# Refining an antibody Fv against an Actinomycetes methyltransferase

The target is a methyltransferase from Actinomycetes: MTDGWSWEYDPDERHVVAGLPGEAVIEVERLAGQLAILGRDALDAGRGRLEGGGLRTLDLFGGRGFLTFLVIERLERVFVVRVVWYG

The starting Fv, numbered sequentially along each chain: VH: QVQLVQSGAEVKKPGSSVKVSCKASGYTFTDTDISWVRQAPGQGLEYLGYIDPESGETNYNDKFKGRVTITADKSTSTAYMELSSLRSEDTAVYYCARTMLITGNFILTVWGQGTMVTVSS VL: DVVMTQSPLSLPVTLGQPASISCRSSQSLVDSYGETYLYWFQQRPGQSPRRLIYKASNRDSGVPDRFSGSGSGTDFTLKISRVEAEDVGVYYCMQSIQFPLTFGQGTKLEIK

The two are predicted to dock like this:
């Protein structure tokens, strides 16, 4: 694991992924791990404008859902803020 | 810090092969892909392909299929690019680059220092 | 393959003056979600390429704010508001919307 960068749910796991099927949570955590590996280059991942909040979006399983995340370089953290699952 | 350190310059004859190494440090080697790109003297950049070091899976630019082989050694955190049946037009600087493919997004971040390969008759 | 065409190929500039480099792609670099897969790289003499701009308009970490990227669809521009001596080198656009990754021919920036 590279120094300093990690990911976490914001505000916590229960608020972000409670009630989602296990396959969705596994994919969210796999992608979050990849974002943490990228570190600040995670700003290139996904889609979304960086205006105001700086939230970005990644698709789950090619469109079966999505996650939103925030890259905070000063904290060396990626925050997974929201997950939407269509099935 | 993340670094990619490549093997030294090579001089080769037409028809032979060259194998360039790319040693990774400062991160877990199997976490990201390695791409290879070349640059002929006075010319632009040309993408050769990539390898996923965890699985060994590769994808090559069709232009180089049949002549390029990209491999990885997990135990030494080293990727290799081998180009066979060399011609004078293969004279170029060859670069490796750390790459991540994430949800269809191809992210090239850190580049090696380059390896000059000269093919002279 | 997506063809990337840069102009000019040679760009002599007076120190302190602006510079502008154009890049055109043979097809749209925008995906179905509106993301643009256009990148700018700088290669200083004797060095490997360095990413300057990602997703058309976003400066990479440590890139001076005199560099800016703009454009959409198939037409893109890299601007340097005031050229400095350290900006000498070759600039490449690159697309990553489709494999294989392809680059423009490069624009050589020189101080006159």
């Amino acid at each position: 694991m590279t120094d300093g960068w990690s990911w976490e749910y914001d505000p916590d796991e229960r608020h972000v992924v409670a009630g989602l099927p296990g396959e969705a949570v596994i994919e969210v955590e796999r992608l979050a791990g990849q974002l943490a590996i990228l570190g600040r280059d995670a700003l290139d991942a996904g889609r979304g404008r960086l205006e105001g909040g700086g939230l970005r979006t990644l698709d789950l399983f090619g469109g079966r859902g999505f996650l939103t995340f925030l890259v905070i370089e000063r904290l060396e953290r990626v925050f997974v803020v929201r997950v939407v699952w269509y099935g | 810090q993340v670094q990619l350190v490549q093997s030294g310059a090579e001089v080769k004859k037409p028809g032979s092969s060259v194998k360039v190494s790319c040693k990774a440090s400062g991160y877990t080697f199997t976490d990201t892909d390695i791409s290879w790109v070349r640059q002929a003297p006075g010319q632009g950049l040309e993408y050769l392909g990539y390898i996923d070091p965890e699985s060994g899976e590769t994808n090559y630019n069709d232009k180089f299929k049949g002549r390029v082989t990209i491999t990885a050694d997990k135990s030494t955190s080293t990727a290799y690019m081998e180009l066979s049946s060399l011609r004078s037009e293969d004279t170029a600087v060859y670069y490796c680059a750390r790459t991540m493919l994430i949800t269809g997004n191809f992210i090239l971040t850190v580049w090696g220092q380059g390896t000059m390969v000269t093919v002279s008759s | 393959d997506v063809v990337m065409t840069q102009s000019p190929l040679s760009l002599p500039v007076t120190l302190g003056q602006p510079a502008s480099i154009s890049c055109r792609s043979s097809q749209s670099l925008v995906d179905s979600y509106g993301e643009t897969y256009l990148y700018w790289f700088q290669q200083r003499p004797g060095q490997s390429p360095r990413r300057l701009i990602y997703k058309a308009s976003n400066r990479d970490s440590g890139v001076p704010d005199r560099f800016s990227g703009s454009g959409s669809g198939t037409d893109f521009t890299l601007k340097i508001s005031r050229v400095e001596a350290e900006d000498v080198g070759v600039y490449y656009c690159m697309q990553s919307i489709q494999f294989p990754l392809t680059f423009g021919q490069g624009t050589k920036l020189e101080i006159k």

Structures and outcomes are computed rather than measured, each effect reflecting how a prediction model rates the interface.

## Heavy CDR3 and the target's hydrophobic patch

The predicted binding outcome for heavy T103S with heavy L108I, compared with the starting design, is a gain. Heavy Thr103 only grazes target Leu31, Leu58 and Asp59, whereas the smaller serine rests against Leu58 and hydrogen-bonds to the Asp59 backbone. Nearby, heavy Ile102 picks up target Leu38, and heavy Asn105 shifts its hydrogen bond from the backbone of target Asp44 to that of Gly46. Heavy position 108 makes no consistent contact in either form. Both changes carry forward into the current lead.

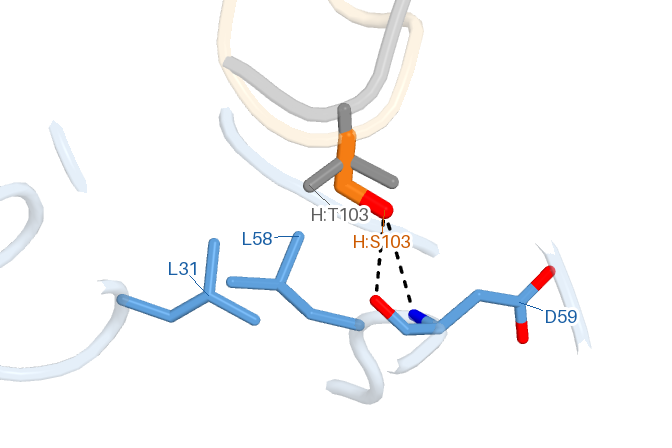
Heavy T103S, with the old side chain gray, the new one orange, and target Leu31, Leu58 and Asp59 blue. Dashes in these pictures mark polar contacts in a single prediction; a bond that most other predictions lack is treated as absent in the text.

Binding after heavy M100F and heavy S103V is predicted to be much weaker. Heavy Met100 lies against Gln34, Ile37 and Leu38 of the target helix, where a rigid ring may fit poorly, and valine lacks the hydroxyl of heavy Ser103. The mutant cannot be placed reliably, so both explanations are tentative.

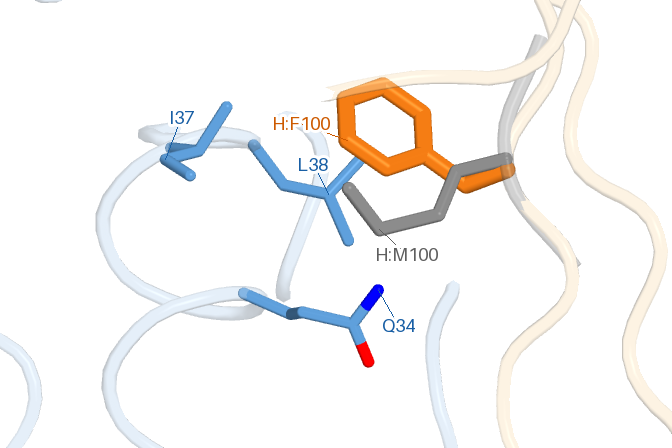
Heavy M100F with target Gln34, Ile37 and Leu38.

With heavy I102L and light Y33H in place, the binder is expected to underperform the current lead. Heavy Leu102, branched differently from isoleucine, keeps target Gln34, Leu35 and Leu58 but loses Leu31 and Leu38. Light His33 still meets target Arg47 but drops the hydrogen bond to Asp59. Heavy Ser103 and Asn105 also lose their bonds to the target backbone. Either change could be responsible.

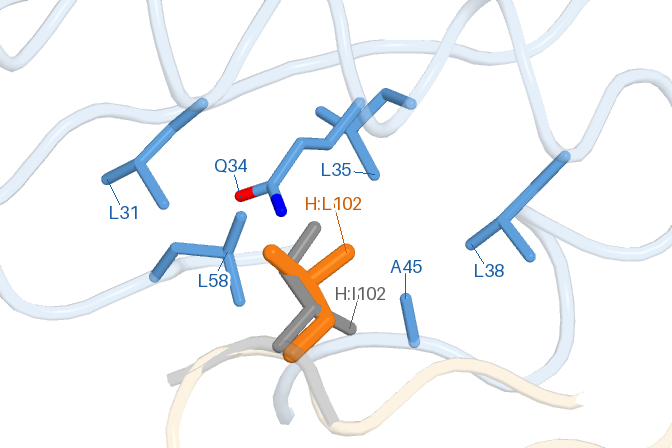
Heavy I102L with target Leu31, Gln34, Leu35, Leu38 and Leu58.

For heavy M100F alone, the computed outcome against the current lead is a loss. The ring retains target Ile37 and Leu38 but gives up Gln34, and light Tyr33 loses its bond to target Asp59. Flexible methionine probably follows the helix surface better. The loss is smaller than when heavy S103V accompanies it, suggesting that the valine adds harm.

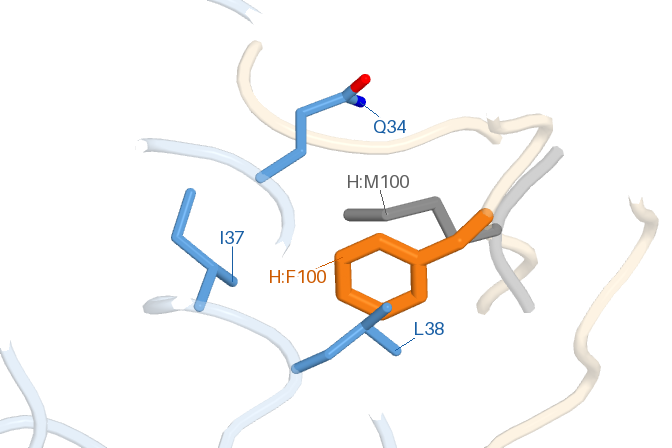
Heavy M100F beside target Gln34, Ile37 and Leu38.

Modelled binding after the reversion heavy S103T is about the same. Threonine touches target Leu31 in place of serine's contacts with Leu58 and Asp59, and heavy Ile102 loses target Leu38. The serine's hydrogen bond thus seems dispensable, and the first gain may owe something to heavy L108I, although no direct contact explains how. The current lead keeps serine.

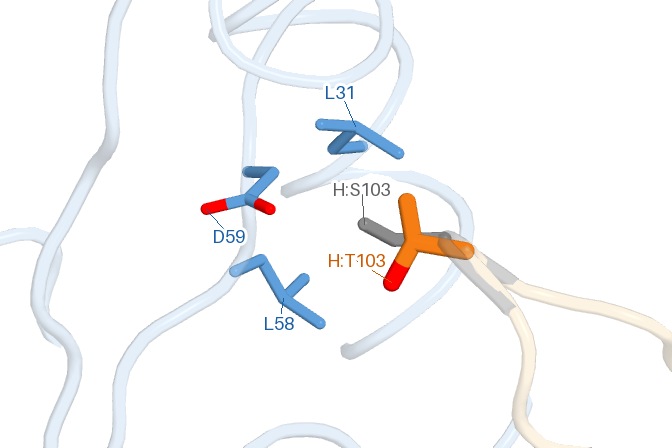
Heavy S103T with target Leu31, Leu58 and Asp59.

## The rim and the surroundings of target Asp44

With heavy D31M in place, the binder is predicted to fall behind the current lead. Methionine keeps this CDR1 position's contact with target Ile37 and adds Gly33, while light Tyr33 loses its bond to target Asp59. These contacts do not clearly explain the decline.

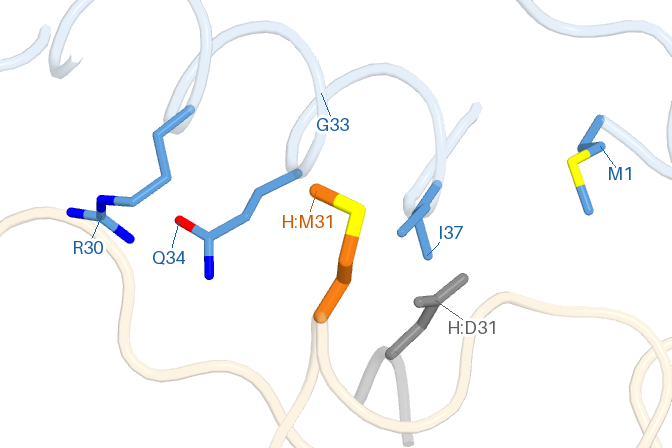
Heavy D31M with target Gly33, Gln34 and Ile37.

The predicted outcome for light K55Y, relative to the current lead, is a large loss. Light Lys55 forms a salt bridge with target Asp44 and hydrogen-bonds to the backbones of Asp44 and Gly46. The mutant has no dependable bound structure, plausibly because a neutral, bulky ring cannot replace an ammonium group among these oxygens.

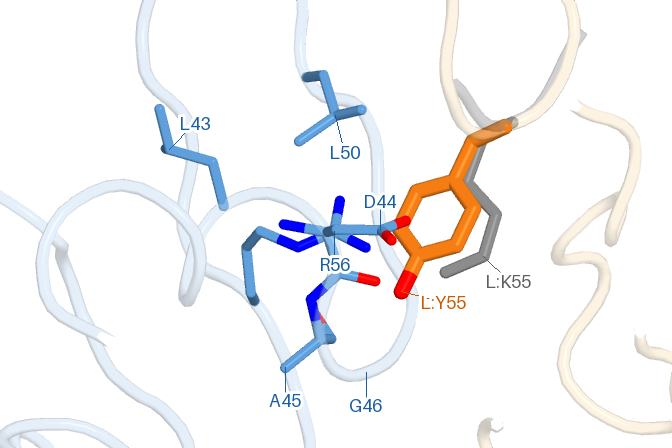
Light K55Y overlaid on the earlier pose, with target Asp44, Gly46 and Arg56.

Binding after light Y33D and light L101V is computed to be essentially unchanged. Light Asp33 gives up tyrosine's contacts with target Arg47 and Asp59 and sits near the latter's like charge, while light position 101 has no stable contact before or after. Heavy Ile102, light Glu35 and light Tyr39 also lose interactions, so the contacts do not account for this tolerance. Neither change is kept.

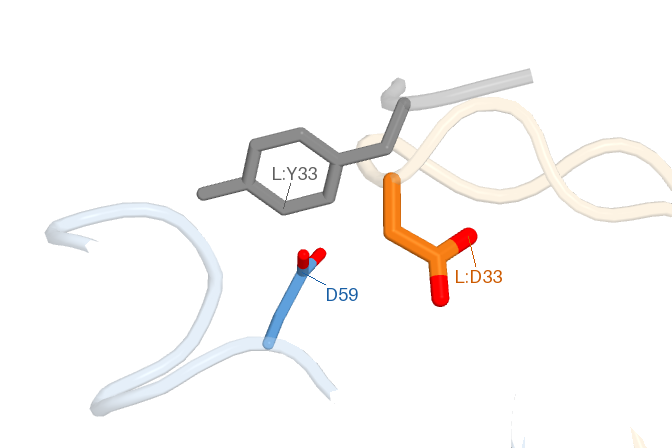
Light Y33D near target Asp59, with the old binder overlaid on the new pose.

With heavy I107K and light Y54L in place, the binder is expected to underperform the current lead badly, and its placement is uncertain. Heavy Ile107 normally sits against target Leu38, Asp44 and Ala45, and light Tyr54 covers target Leu43, Asp44 and Leu50. Burying a charge beside target Leu38 may be costly, though losing the ring could also matter.

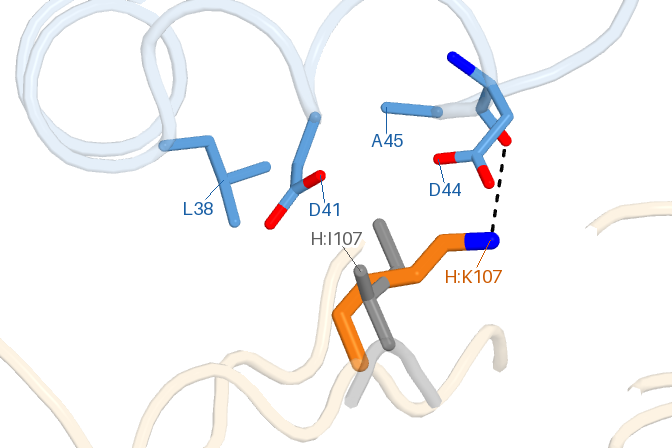
Heavy I107K with target Leu38, Asp41, Asp44 and Ala45.

For heavy R98H with heavy I102V, the modelled outcome is a large loss, with no trustworthy complex. In the current lead, heavy Arg98 only brushes target Ile37, whereas heavy Ile102 nestles among the target's leucines. Shortening the isoleucine may loosen that packing, but this pair cannot separate the two effects.

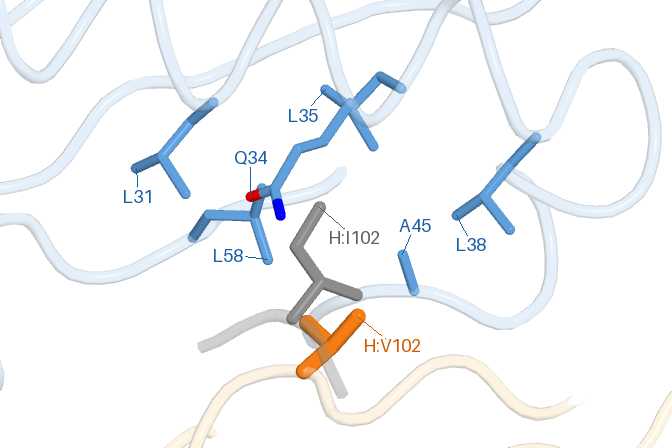
Heavy I102V overlaid on the earlier pose, with target Leu31, Leu35, Leu38 and Leu58.

Binding after heavy I107N and light Y33D is predicted to be far weaker, and no clear binding mode emerges. Since light Y33D is tolerated in an earlier pairing, suspicion falls on heavy Asn107, which puts a polar amide where isoleucine meets target Leu38 and Ala45.

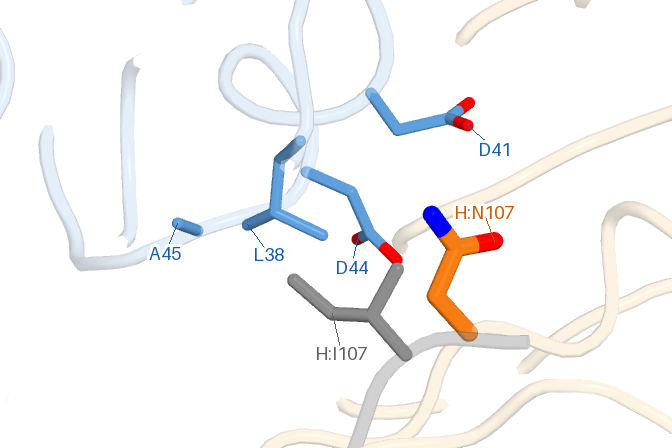
Heavy I107N overlaid on the earlier pose, with target Leu38, Asp44 and Ala45.

With light Y54R and light S61M in place, the binder roughly matches the current lead in the prediction. Light Arg54 keeps target Asp44 but not Leu43 or Leu50, and light Met61 touches target Arg40 as serine does. Light Lys55 loses its salt bridge, and heavy Ile102 loses target Leu31. The tyrosine ring appears replaceable, at least in this pairing, but neither change is adopted.

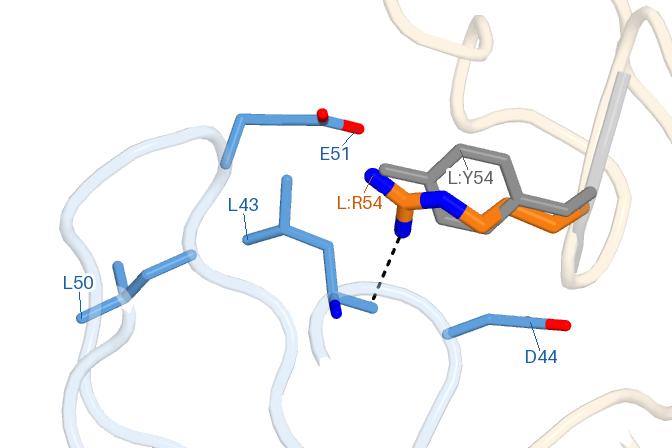
Light Y54R with target Leu43, Asp44 and Leu50.

The computed outcome for light Y39N, set against the current lead, is a loss. Tyrosine both touches and hydrogen-bonds to target Asp44, which asparagine seems too short to reach. Light Lys55 also loses its salt bridge, and heavy Asn105 loses target Ala45 and Gly46, suggesting that the tyrosine steadies a wider network.

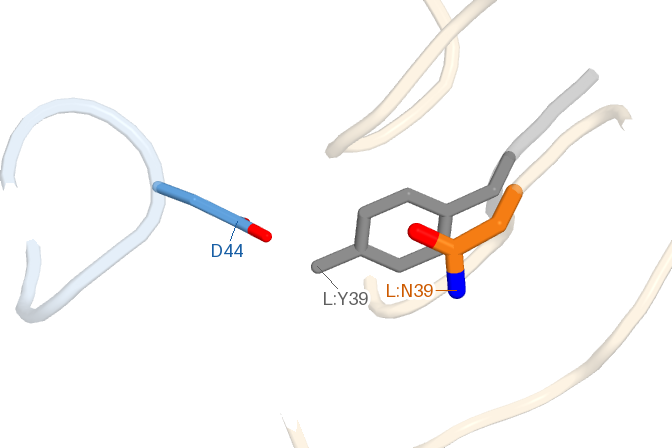
Light Y39N with target Asp44.

Binding after heavy T28Y and light Y33Q is expected to stay about the same. Heavy Tyr28 leans on target Met1 instead of hydrogen-bonding to its backbone. Light Gln33 keeps target Arg47 without the bond to Asp59, while heavy Ile102 loses target Leu31 and heavy Asn105 its bond to target Gly46. Both changed positions look permissive, and the current lead stands.

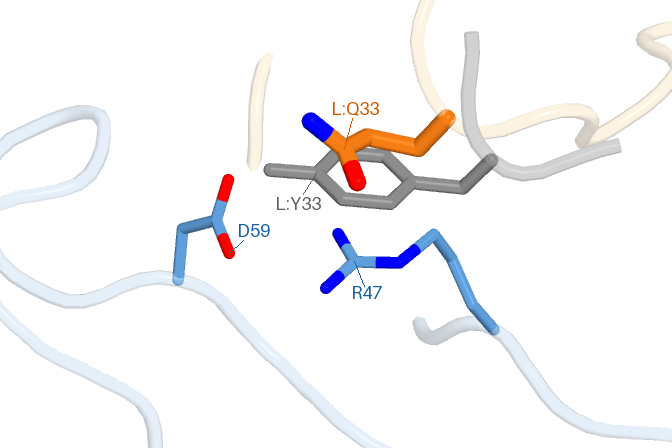
Light Y33Q with target Arg47 and Asp59.

## The middle of heavy CDR3

With heavy N105Q in place, the binder is predicted to outperform the current lead by a wide margin. Asparagine touches target Ala45 and bonds to the Gly46 backbone. Glutamine keeps that bond and adds hydrogen bonds to both the backbone and side chain of target Asp44, probably because its extra methylene brings the amide within reach. The backbone of heavy Leu101 also gains a bond to target Gln34, although heavy Ile102 loses target Leu31. This mutant becomes the current lead.

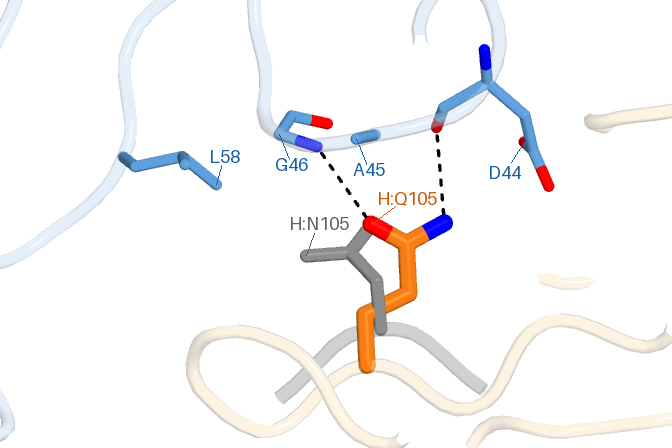
Heavy N105Q with target Asp44, Ala45 and Gly46.

The modelled outcome for heavy I102Y, compared with this new lead, is a large loss. Isoleucine fits among target Gln34, Leu35, Leu38 and Leu58. Tyrosine may be too large for that space, though the mutant yields no reliable structure to confirm it.

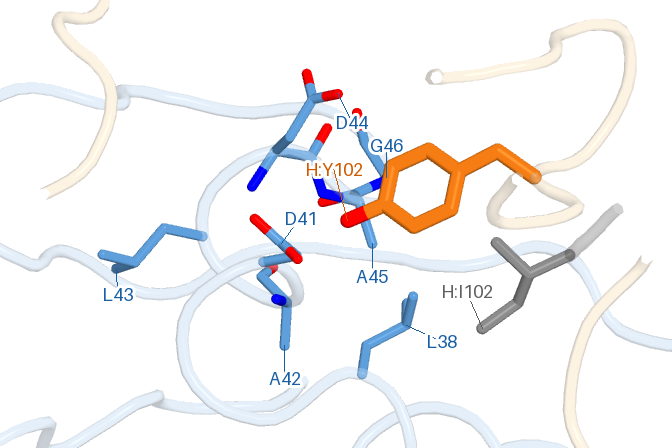
Heavy I102Y overlaid on the earlier pose, with target Leu38 and Asp41 through Gly46.

Binding after heavy I102V is predicted to be weaker. Valine, just one carbon smaller, retains only target Leu58 and loses Gln34, Leu35 and Leu38. The site apparently needs isoleucine's length to bridge the target's helix and strand.

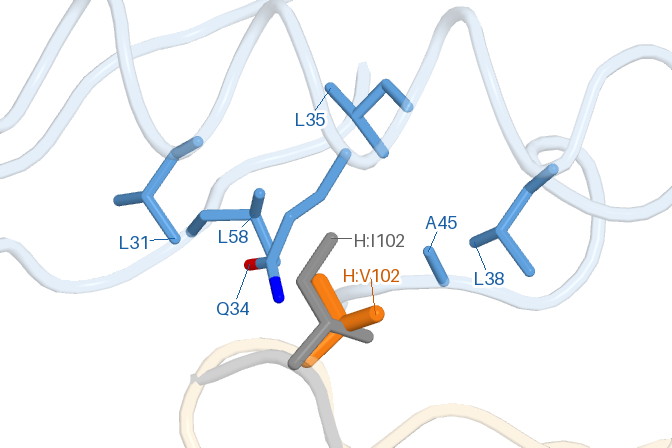
Heavy I102V with target Gln34, Leu35, Leu38 and Leu58.

## The interface as a whole

The best design carries heavy T103S, N105Q and L108I, and its confidently modelled interface ranks far above the starting one: VH: QVQLVQSGAEVKKPGSSVKVSCKASGYTFTDTDISWVRQAPGQGLEYLGYIDPESGETNYNDKFKGRVTITADKSTSTAYMELSSLRSEDTAVYYCARTMLISGQFIITVWGQGTMVTVSS VL: DVVMTQSPLSLPVTLGQPASISCRSSQSLVDSYGETYLYWFQQRPGQSPRRLIYKASNRDSGVPDRFSGSGSGTDFTLKISRVEAEDVGVYYCMQSIQFPLTFGQGTKLEIK

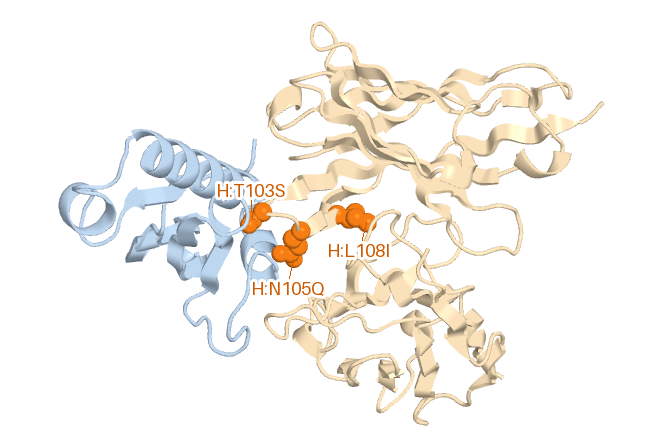
The final complex, with the target pale blue, the binder pale orange and the changed side chains as orange spheres.

The predictions favor a binder that serves two neighboring surfaces. The target's hydrophobic patch prefers closely fitted, nonaromatic side chains: flexible methionine at heavy 100, isoleucine at heavy 102 and, judging from paired changes, isoleucine at heavy 107. Target Asp44 and the adjacent backbone call for long hydrogen-bond donors and positive charge, supplied by heavy Gln105, light Tyr39 and light Lys55, along with the untested light Arg51. Light 33, 54 and 61 and heavy 28 appear more forgiving, and heavy 103 accepts serine or threonine.

The same predictions argue against rings at heavy 100 or 102, a shorter or differently branched residue at heavy 102, methionine at heavy 31, probably polar residues at heavy 107, and removing the donors that light 39 and 55 offer to target Asp44.